# A nanobody against a helix-turn-helix transcriptional regulator

## How the starting design sits

The starting design is a nanobody that lies across the helices, strands and one loop of its target, a helix-turn-helix transcriptional regulator from Pseudomonadota.

Target sequence: MRTRAPSAATVKLLAALLQQPQAYRYGYELMKTTGLESGTLYPILARLLERNFLQAEWRPAREEGRPPRHAYRLTNTGAAYAAEHAAPKSRARPTKQKTRPA

Starting nanobody: QVQLQESGGGLVQPGGSLRLSCAASGSVDLIDQIGWYRQPPGKQREWVATISRLGAIKYADSVKGRFAISRDNAKNTVYLQMNDLKPEDTAVYYCNALIGEAESWGQGTQVTVSS

Here is the predicted structure of the unmutated complex.
Amino acid sequence: MRTRAPSAATVKLLAALLQQPQAYRYGYELMKTTGLESGTLYPILARLLERNFLQAEWRPAREEGRPPRHAYRLTNTGAAYAAEHAAPKSRARPTKQKTRPA
Amino acid sequence: QVQLQESGGGLVQPGGSLRLSCAASGSVDLIDQIGWYRQPPGKQREWVATISRLGAIKYADSVKGRFAISRDNAKNTVYLQMNDLKPEDTAVYYCNALIGEAESWGQGTQVTVSS
Repeated sequence: MRTRAPSAATVKLLAALLQQPQAYRYGYELMKTTGLESGTLYPILARLLERNFLQAEWRPAREEGRPPRHAYRLTNTGAAYAAEHAAPKSRARPTKQKTRPA
Repeated sequence: QVQLQESGGGLVQPGGSLRLSCAASGSVDLIDQIGWYRQPPGKQREWVATISRLGAIKYADSVKGRFAISRDNAKNTVYLQMNDLKPEDTAVYYCNALIGEAESWGQGTQVTVSS
């Protein structure tokens, strides 16, 4: 199956995860950062998990006695995908240099 | 605005089973995860089990292998199947929903395990 270009909502989510690619993020934090509602966010998370672009883990609460929370992080494959499709453009965006015919 | 209603508590002999239900209503699409907690007599409330929006499940060590959490999305209901019950499982059991940074709690259902 060839990859399709990700939706605008998916790009927002990938960009948010790329801000701290080594950090686990909770679903509610991702909604806050991206502005996506849960009805949009969670289906995207499920698809990215299925495609092995995300991994999930139960992270312990910071306060003892609080429940663990399910959190998400890019896999190495997901980070490469996110860099291709959702990375902010560089300050000096490279122009395509055409090779002159010899 | 999520409301939670627990049911299924009662009196049971050691080794017996009960199935608790947590019916959610209101803005249920906003729920990130639903968990079960219990408060034994004279003790602090403690976490028991959680199921995430995407179906991932985690248990406290004290109930692993004896309790099973499940969900029926069509009914917006989460269940806690409790098997091989022991006197130390006696507690008020609460359902909790995490909704962003907020929580919603049910009113609790009493489980008593006694000879």

All structures and binding effects here come from computation, not from experiment. Residues are numbered sequentially along each chain, not by an antibody scheme.

CDR1 hydrogen-bonds to the target's S38, Y42, P68 and H70. CDR2 covers the target's strand residues W58, H70 and Y72 and its helical residues Y42, L45 and A46. CDR3 meets the target's Y28, R66 and R69, while the binder's framework residues Y37 and W47 rest against the target's proline pair, P67 and P68.

Each step makes mutations in the incumbent, the best binder so far, and is compared with it.

## The target's strands and arginines

What does S52D+K58N do? The binder's S52 rests on the target's W58 and H70, and its K58 spans the target's W58 and P68. Computed binding goes down. D52 hydrogen-bonds to the target's H70, but N58 no longer reaches P68. The binder's Q33 also loses its bond to the target's H70, and its L54 leaves the target's L45 and A46. The loop probably sits less snugly, though either mutation could be responsible.

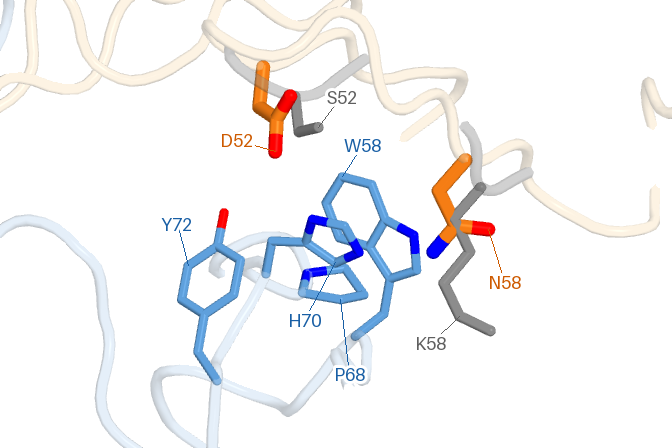
S52D+K58N beside the target's W58, P68, H70 and Y72, with old side chains in gray, new ones in orange and target residues in blue. Each close-up shows one of several predicted models, with close polar atoms joined by dashes; the text counts only contacts that most of the models share.

How does G100I fare, given that the binder's G100 hydrogen-bonds through its backbone to the target's R69? It is predicted to be damaging. I100 touches the target's Y28, but the backbone bond is gone. Glycine can adopt conformations that larger residues resist, and this bond may need one.

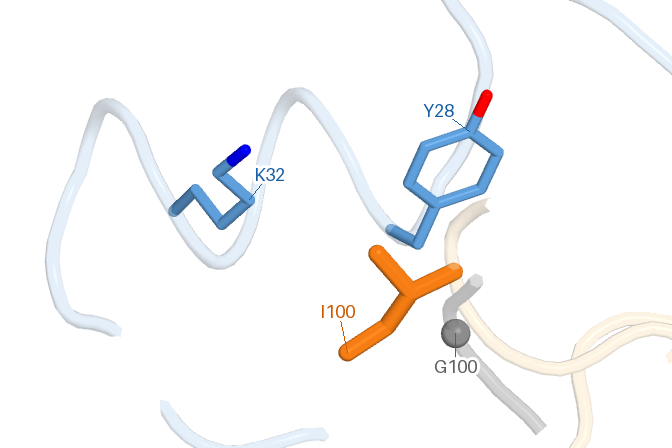
G100I with the target's Y28 and K32.

What happens with E103D, which shortens the acid that forms a salt bridge with the target's R66? Computed binding goes up, and this design becomes the incumbent. D103 keeps the bridge. Elsewhere, the binder's E101 pairs with the target's R69, its I99 meets the target's Y28, and its S52 bonds to the target's H70. The shorter acid may draw CDR3 into a closer fit.

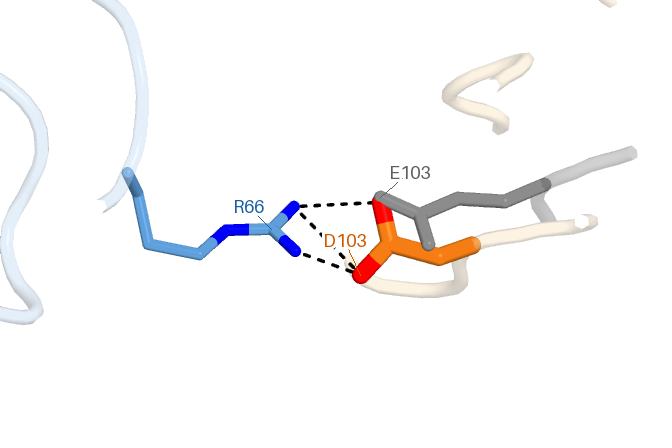
E103D with the target's R66.

What about I34E+A56S+K58I? The binder's I34 makes no lasting contact, its A56 lies against the target's W58 and H70, and its K58 against the target's W58 and P68. The trio is predicted to be advantageous, and all three mutations enter the incumbent. S56 adds a hydrogen bond to the target's W58, I58 keeps the lysine's partners, and E34 stays out of contact. The binder's L30 gains the target's M31, while its S52 loses the bond to H70. The added bond and a nonpolar side chain between two rings are both plausible gains, but this step cannot separate them.

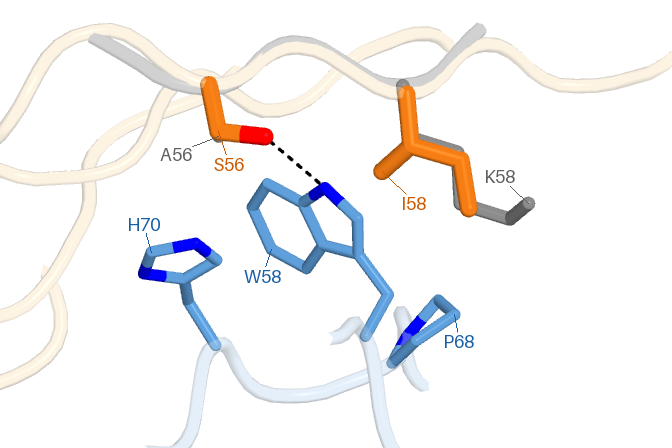
A56S+K58I with the target's W58, P68 and H70.

## Hydrogen bonds to the target's S38 and W58

Does D29G+R53K change anything? The binder's D29 bonds through its backbone to the target's S38, and its R53 now bonds to that serine while leaning on the target's Y42. The pair is predicted to be tolerated, with computed binding about level, so the incumbent stands. G29 keeps the backbone bond, which needs no side chain. K53 keeps the target's Y42 but loses S38, suggesting that this bond contributes little.

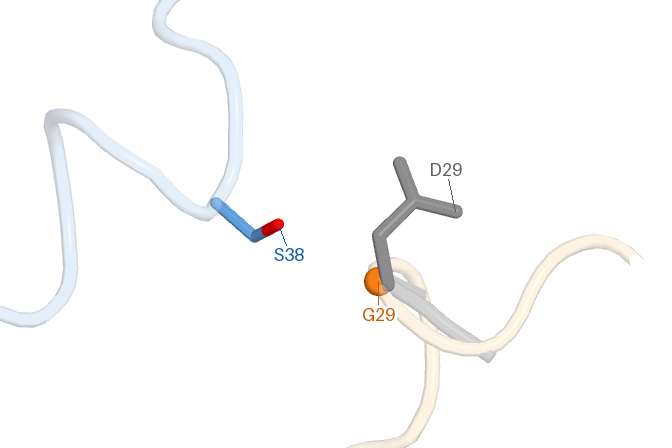
D29G with the target's S38.

What follows from S56L, where the binder's serine bonds to the target's W58 and touches its H70? Computed binding goes down. L56 still touches both rings but has no hydroxyl to bond with, and the binder's D32 loses its salt bridge to the target's R69. The position seems to suit a small polar side chain better than extra hydrophobic bulk.

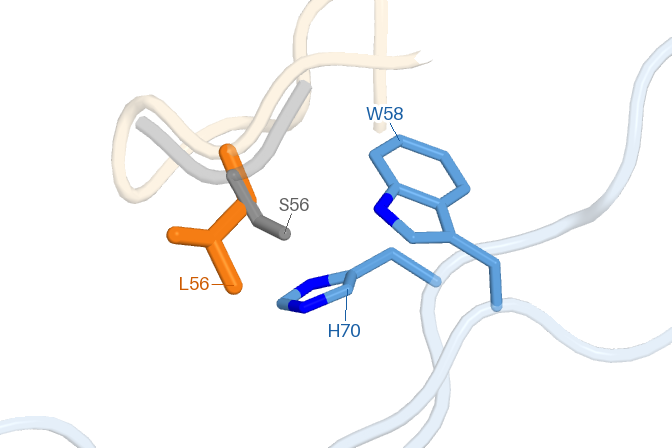
S56L with the target's W58 and H70.

## Around the target's Y28 and R69

How does the interface respond to L98W+G100Y? The binder's L98 lies along the target's R69, to which the backbone of G100 also bonds. The pair is predicted to be severely damaging. W98 spreads over the target's R66, P67 and R69, and Y100 reaches its M31. Despite these and other new contacts, the backbone bond disappears, as it does with G100I. The binder's L30 also leaves the target's M31, and its D32 leaves the target's Y28. The large rings probably crowd CDR1 aside.

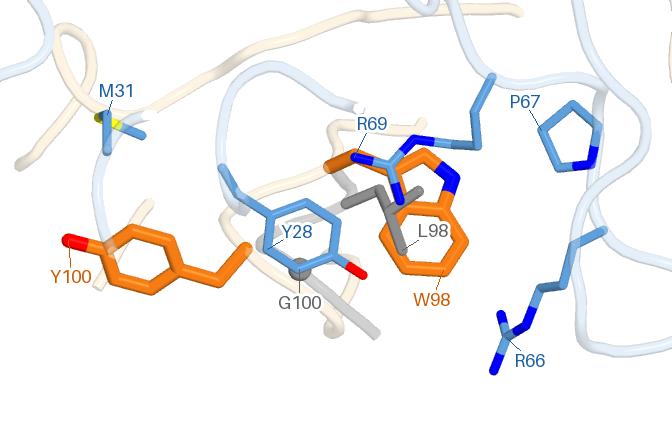
L98W+G100Y with the target's Y28, M31, R66, P67 and R69.

What comes of D32Y+I51Y+I99L? The binder's D32 touches the target's Y28, bonds to its backbone and to Y42, and pairs with R69. The binder's I51 grazes the target's W58, and its I99 rests on the target's Y28. Computed binding goes down steeply. The variant cannot be placed reliably on the target, so its contacts are unknown. Losing the well-connected aspartate is a likely cause, but the other mutations may contribute.

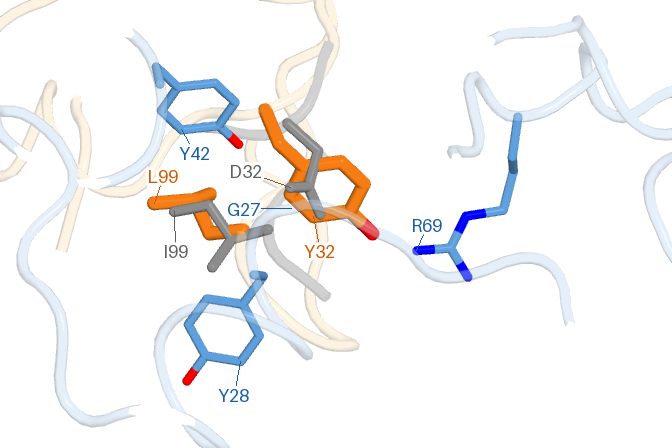
D32Y+I99L, with the variant laid onto the earlier design's pose, beside the target's G27, Y28, Y42 and R69.

What is the effect of L30I+E101A? The binder's L30 nestles against the target's Y28 and M31, and its E101 forms a salt bridge with the target's R69. The prediction is a heavily damaging change. I30 only brushes the target's S38, and A101 only brushes its Y28. A hydrophobic contact and a charge pair vanish together, and either loss could explain the drop.

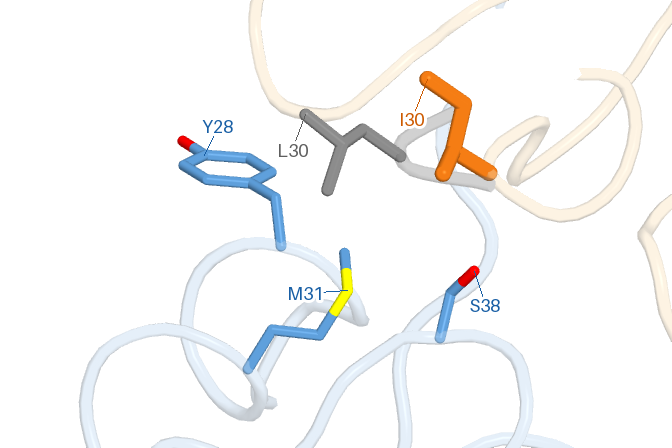
L30I with the target's Y28, M31 and S38.

Does V28T matter, at a binder position with no consistent target contact? Computed binding hardly moves, and the incumbent is kept. T28 likewise stays clear of the target, which probably explains why this similarly shaped residue is tolerated.

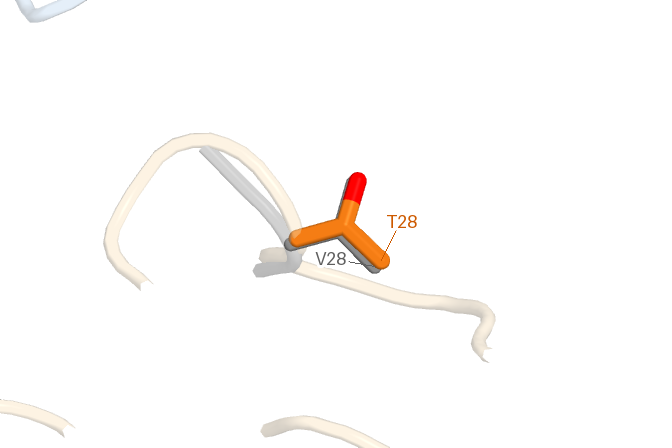
V28T, with no target residue close enough to be drawn.

## CDR2 along the target's W58

Where does S56G+I57L lead? The binder's S56 bonds to the target's W58 and touches its H70, while its I57 skims that tryptophan. Computed binding goes down sharply. G56 keeps only faint contact with both rings. L57 gains a backbone bond to the target's W58, and some contacts appear elsewhere, but the binder's L30 leaves the target's Y28 and M31, and its D32 loses the bond to the Y28 backbone. Removing the serine may loosen CDR2 and shift the whole binder, although L57 could play a part.

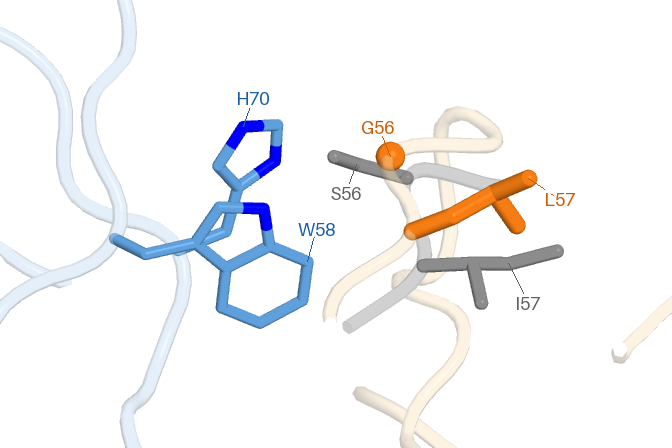
S56G+I57L with the target's W58 and H70.

And what of S52A+I57T? The binder's S52 sits against the target's W58 and H70, and its I57 lies at the edge of that tryptophan. This pair is predicted to be advantageous and makes the new incumbent. A52 keeps both partners, T57 remains peripheral, and the binder's S56 slips off the target's H70. The contacts do not explain the gain.

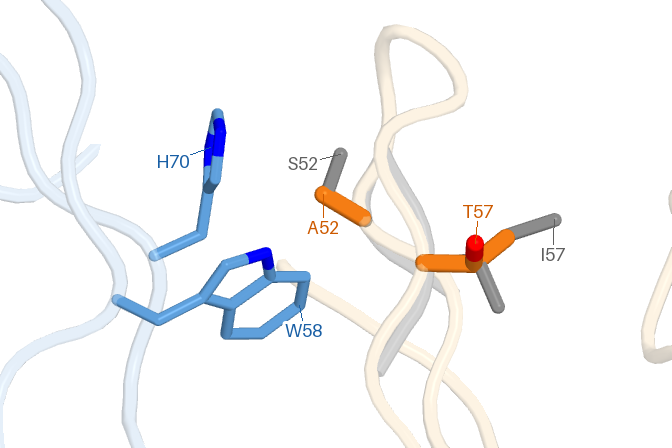
S52A+I57T with the target's W58 and H70.

## The patch around the target's Y42

What does D32E+L54M bring? The binder's D32 links the target's Y28, Y42 and R69, and its L54 fills the patch formed by the target's Y42, L45, A46 and Y72. Computed binding goes down. E32 keeps the target's Y28 and R69 but loses the bond to Y42, and M54 trades the target's Y42 for H70. The bond to the target's S38 from the binder's R53 gives way to one from its D29. Both longer side chains miss the same tyrosine, which suggests that reach matters here.

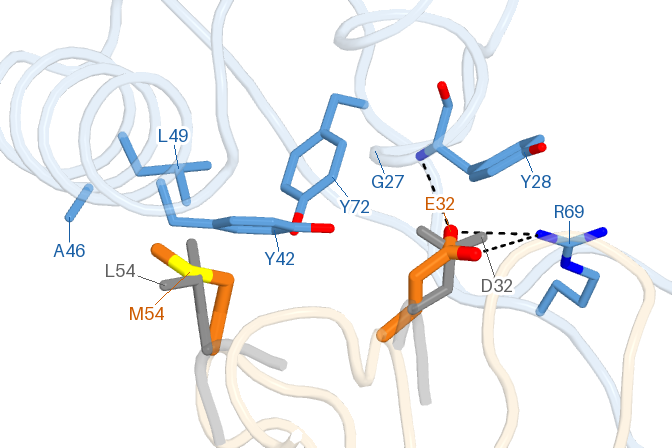
D32E+L54M with the target's G27, Y28, Y42, A46, L49, R69 and Y72.

How does L54G+I58V+D103E compare? The binder's L54 occupies that same patch, its I58 spans the target's W58 and P68, and its D103 pairs with the target's R66. The combination is predicted to be very damaging. G54 scarcely meets the target's Y42 and Y72, V58 falls short of its P68, and E103 loses the salt bridge. Contacts gained elsewhere, including a backbone bond from the binder's E101 to the target's R66, apparently cannot compensate. Emptying the patch is probably costly, though all three sites weaken at once.

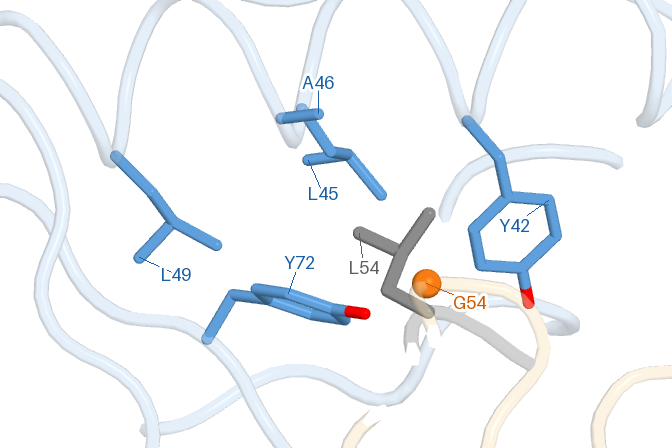
L54G with the target's Y42, L45, A46, L49 and Y72.

What happens under L54I+I58K+I99A? The binder's L54 touches the patch's tyrosines as well as its helix, I58 lies on the target's W58 and P68, and I99 lies on the target's Y28. Computed binding goes down a long way. I54 keeps the target's L45 and A46 but loses Y42 and Y72. K58 retains its partners, and A99 all but leaves the target's Y28. The binder's D32, S56 and E101 also lose their polar links to the target's Y42, W58 and R69, respectively. Isoleucine's earlier branch point may fit the patch poorly, but the step does not isolate it.

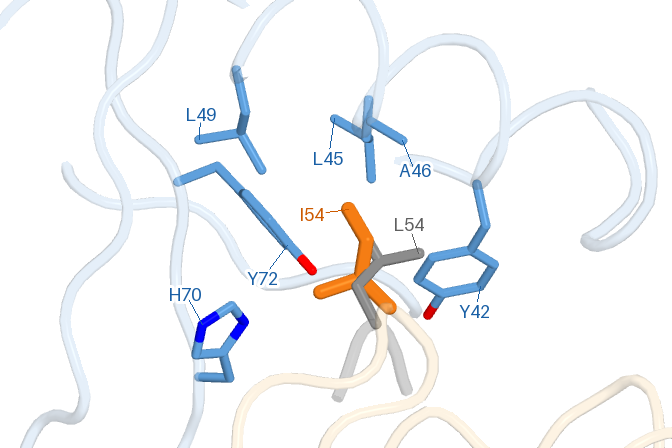
L54I with the target's Y42, L45, A46, L49, H70 and Y72.

What results from I31V+A52Q+S56L? The binder's I31 grazes the target's Y42, its A52 sits on the target's W58 and H70, and its S56 bonds to that tryptophan. The set is predicted to be strongly damaging. V31 drifts out of contact, and Q52 keeps both rings and adds a bond to the target's Y72. L56 touches only the target's H70, and the binder's L54 loses the target's L45. Since S56L is damaging alone, it probably contributes, and the larger glutamine may add crowding.

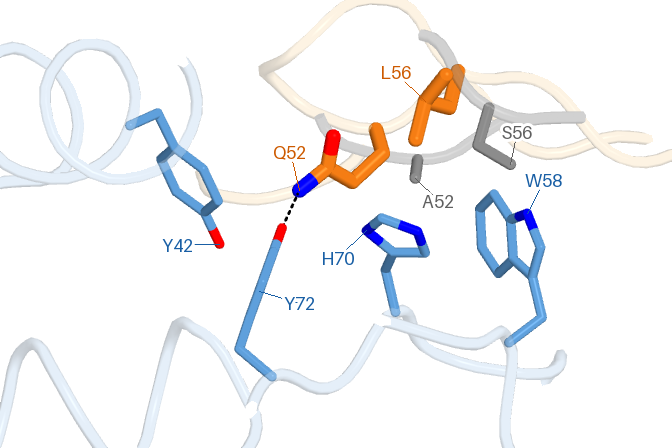
A52Q+S56L with the target's Y42, W58, H70 and Y72.

## What this target wants from a binder

The best design is the incumbent that emerges from S52A+I57T, carrying I34E+S52A+A56S+I57T+K58I+E103D relative to the start. Its computed binding is far stronger than the starting design's, and its interface is predicted with confidence.

Final nanobody: QVQLQESGGGLVQPGGSLRLSCAASGSVDLIDQEGWYRQPPGKQREWVATIARLGSTIYADSVKGRFAISRDNAKNTVYLQMNDLKPEDTAVYYCNALIGEADSWGQGTQVTVSS

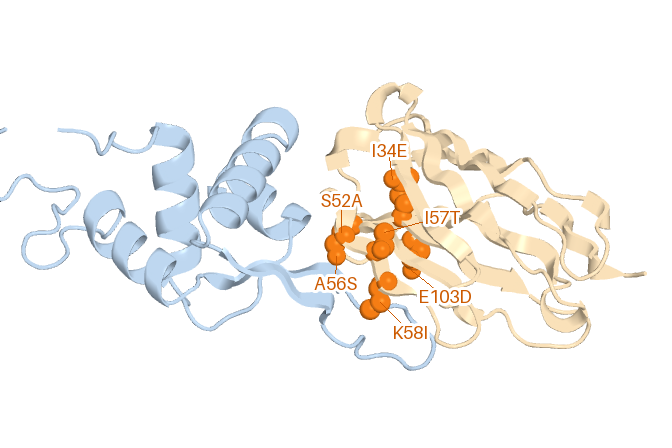
The whole final complex, with the target in pale blue, the binder in pale orange and side chains that differ from the start as orange spheres.

Around the target's R66 and R69, the predictions favor acids at binder positions 32, 101 and 103. Aspartate is preferred over glutamate at 103, and at 32 it also reaches the target's Y28 and Y42. Glycine at binder position 100 preserves the backbone bond to the target's R69.

On the target's strands, they favor small side chains in CDR2: alanine at 52 and a hydrogen-bonding serine at 56. Isoleucine at binder position 58 spans the target's W58 and P68, next to the framework contacts with the prolines. They also favor leucine at binder position 54 for the patch around the target's Y42, and the binder's L30 and I99 against the target's Y28. Several of these preferences rest on combined mutations and are less certain.

Binder positions 28, 29 and 53 appear to accept the substitutions tried. The predictions argue against bulk at binder positions 56 and 100, against stripping the side chain from 54 or 56, and against gaining new contacts at the expense of those around the target's Y28, Y42 and R69.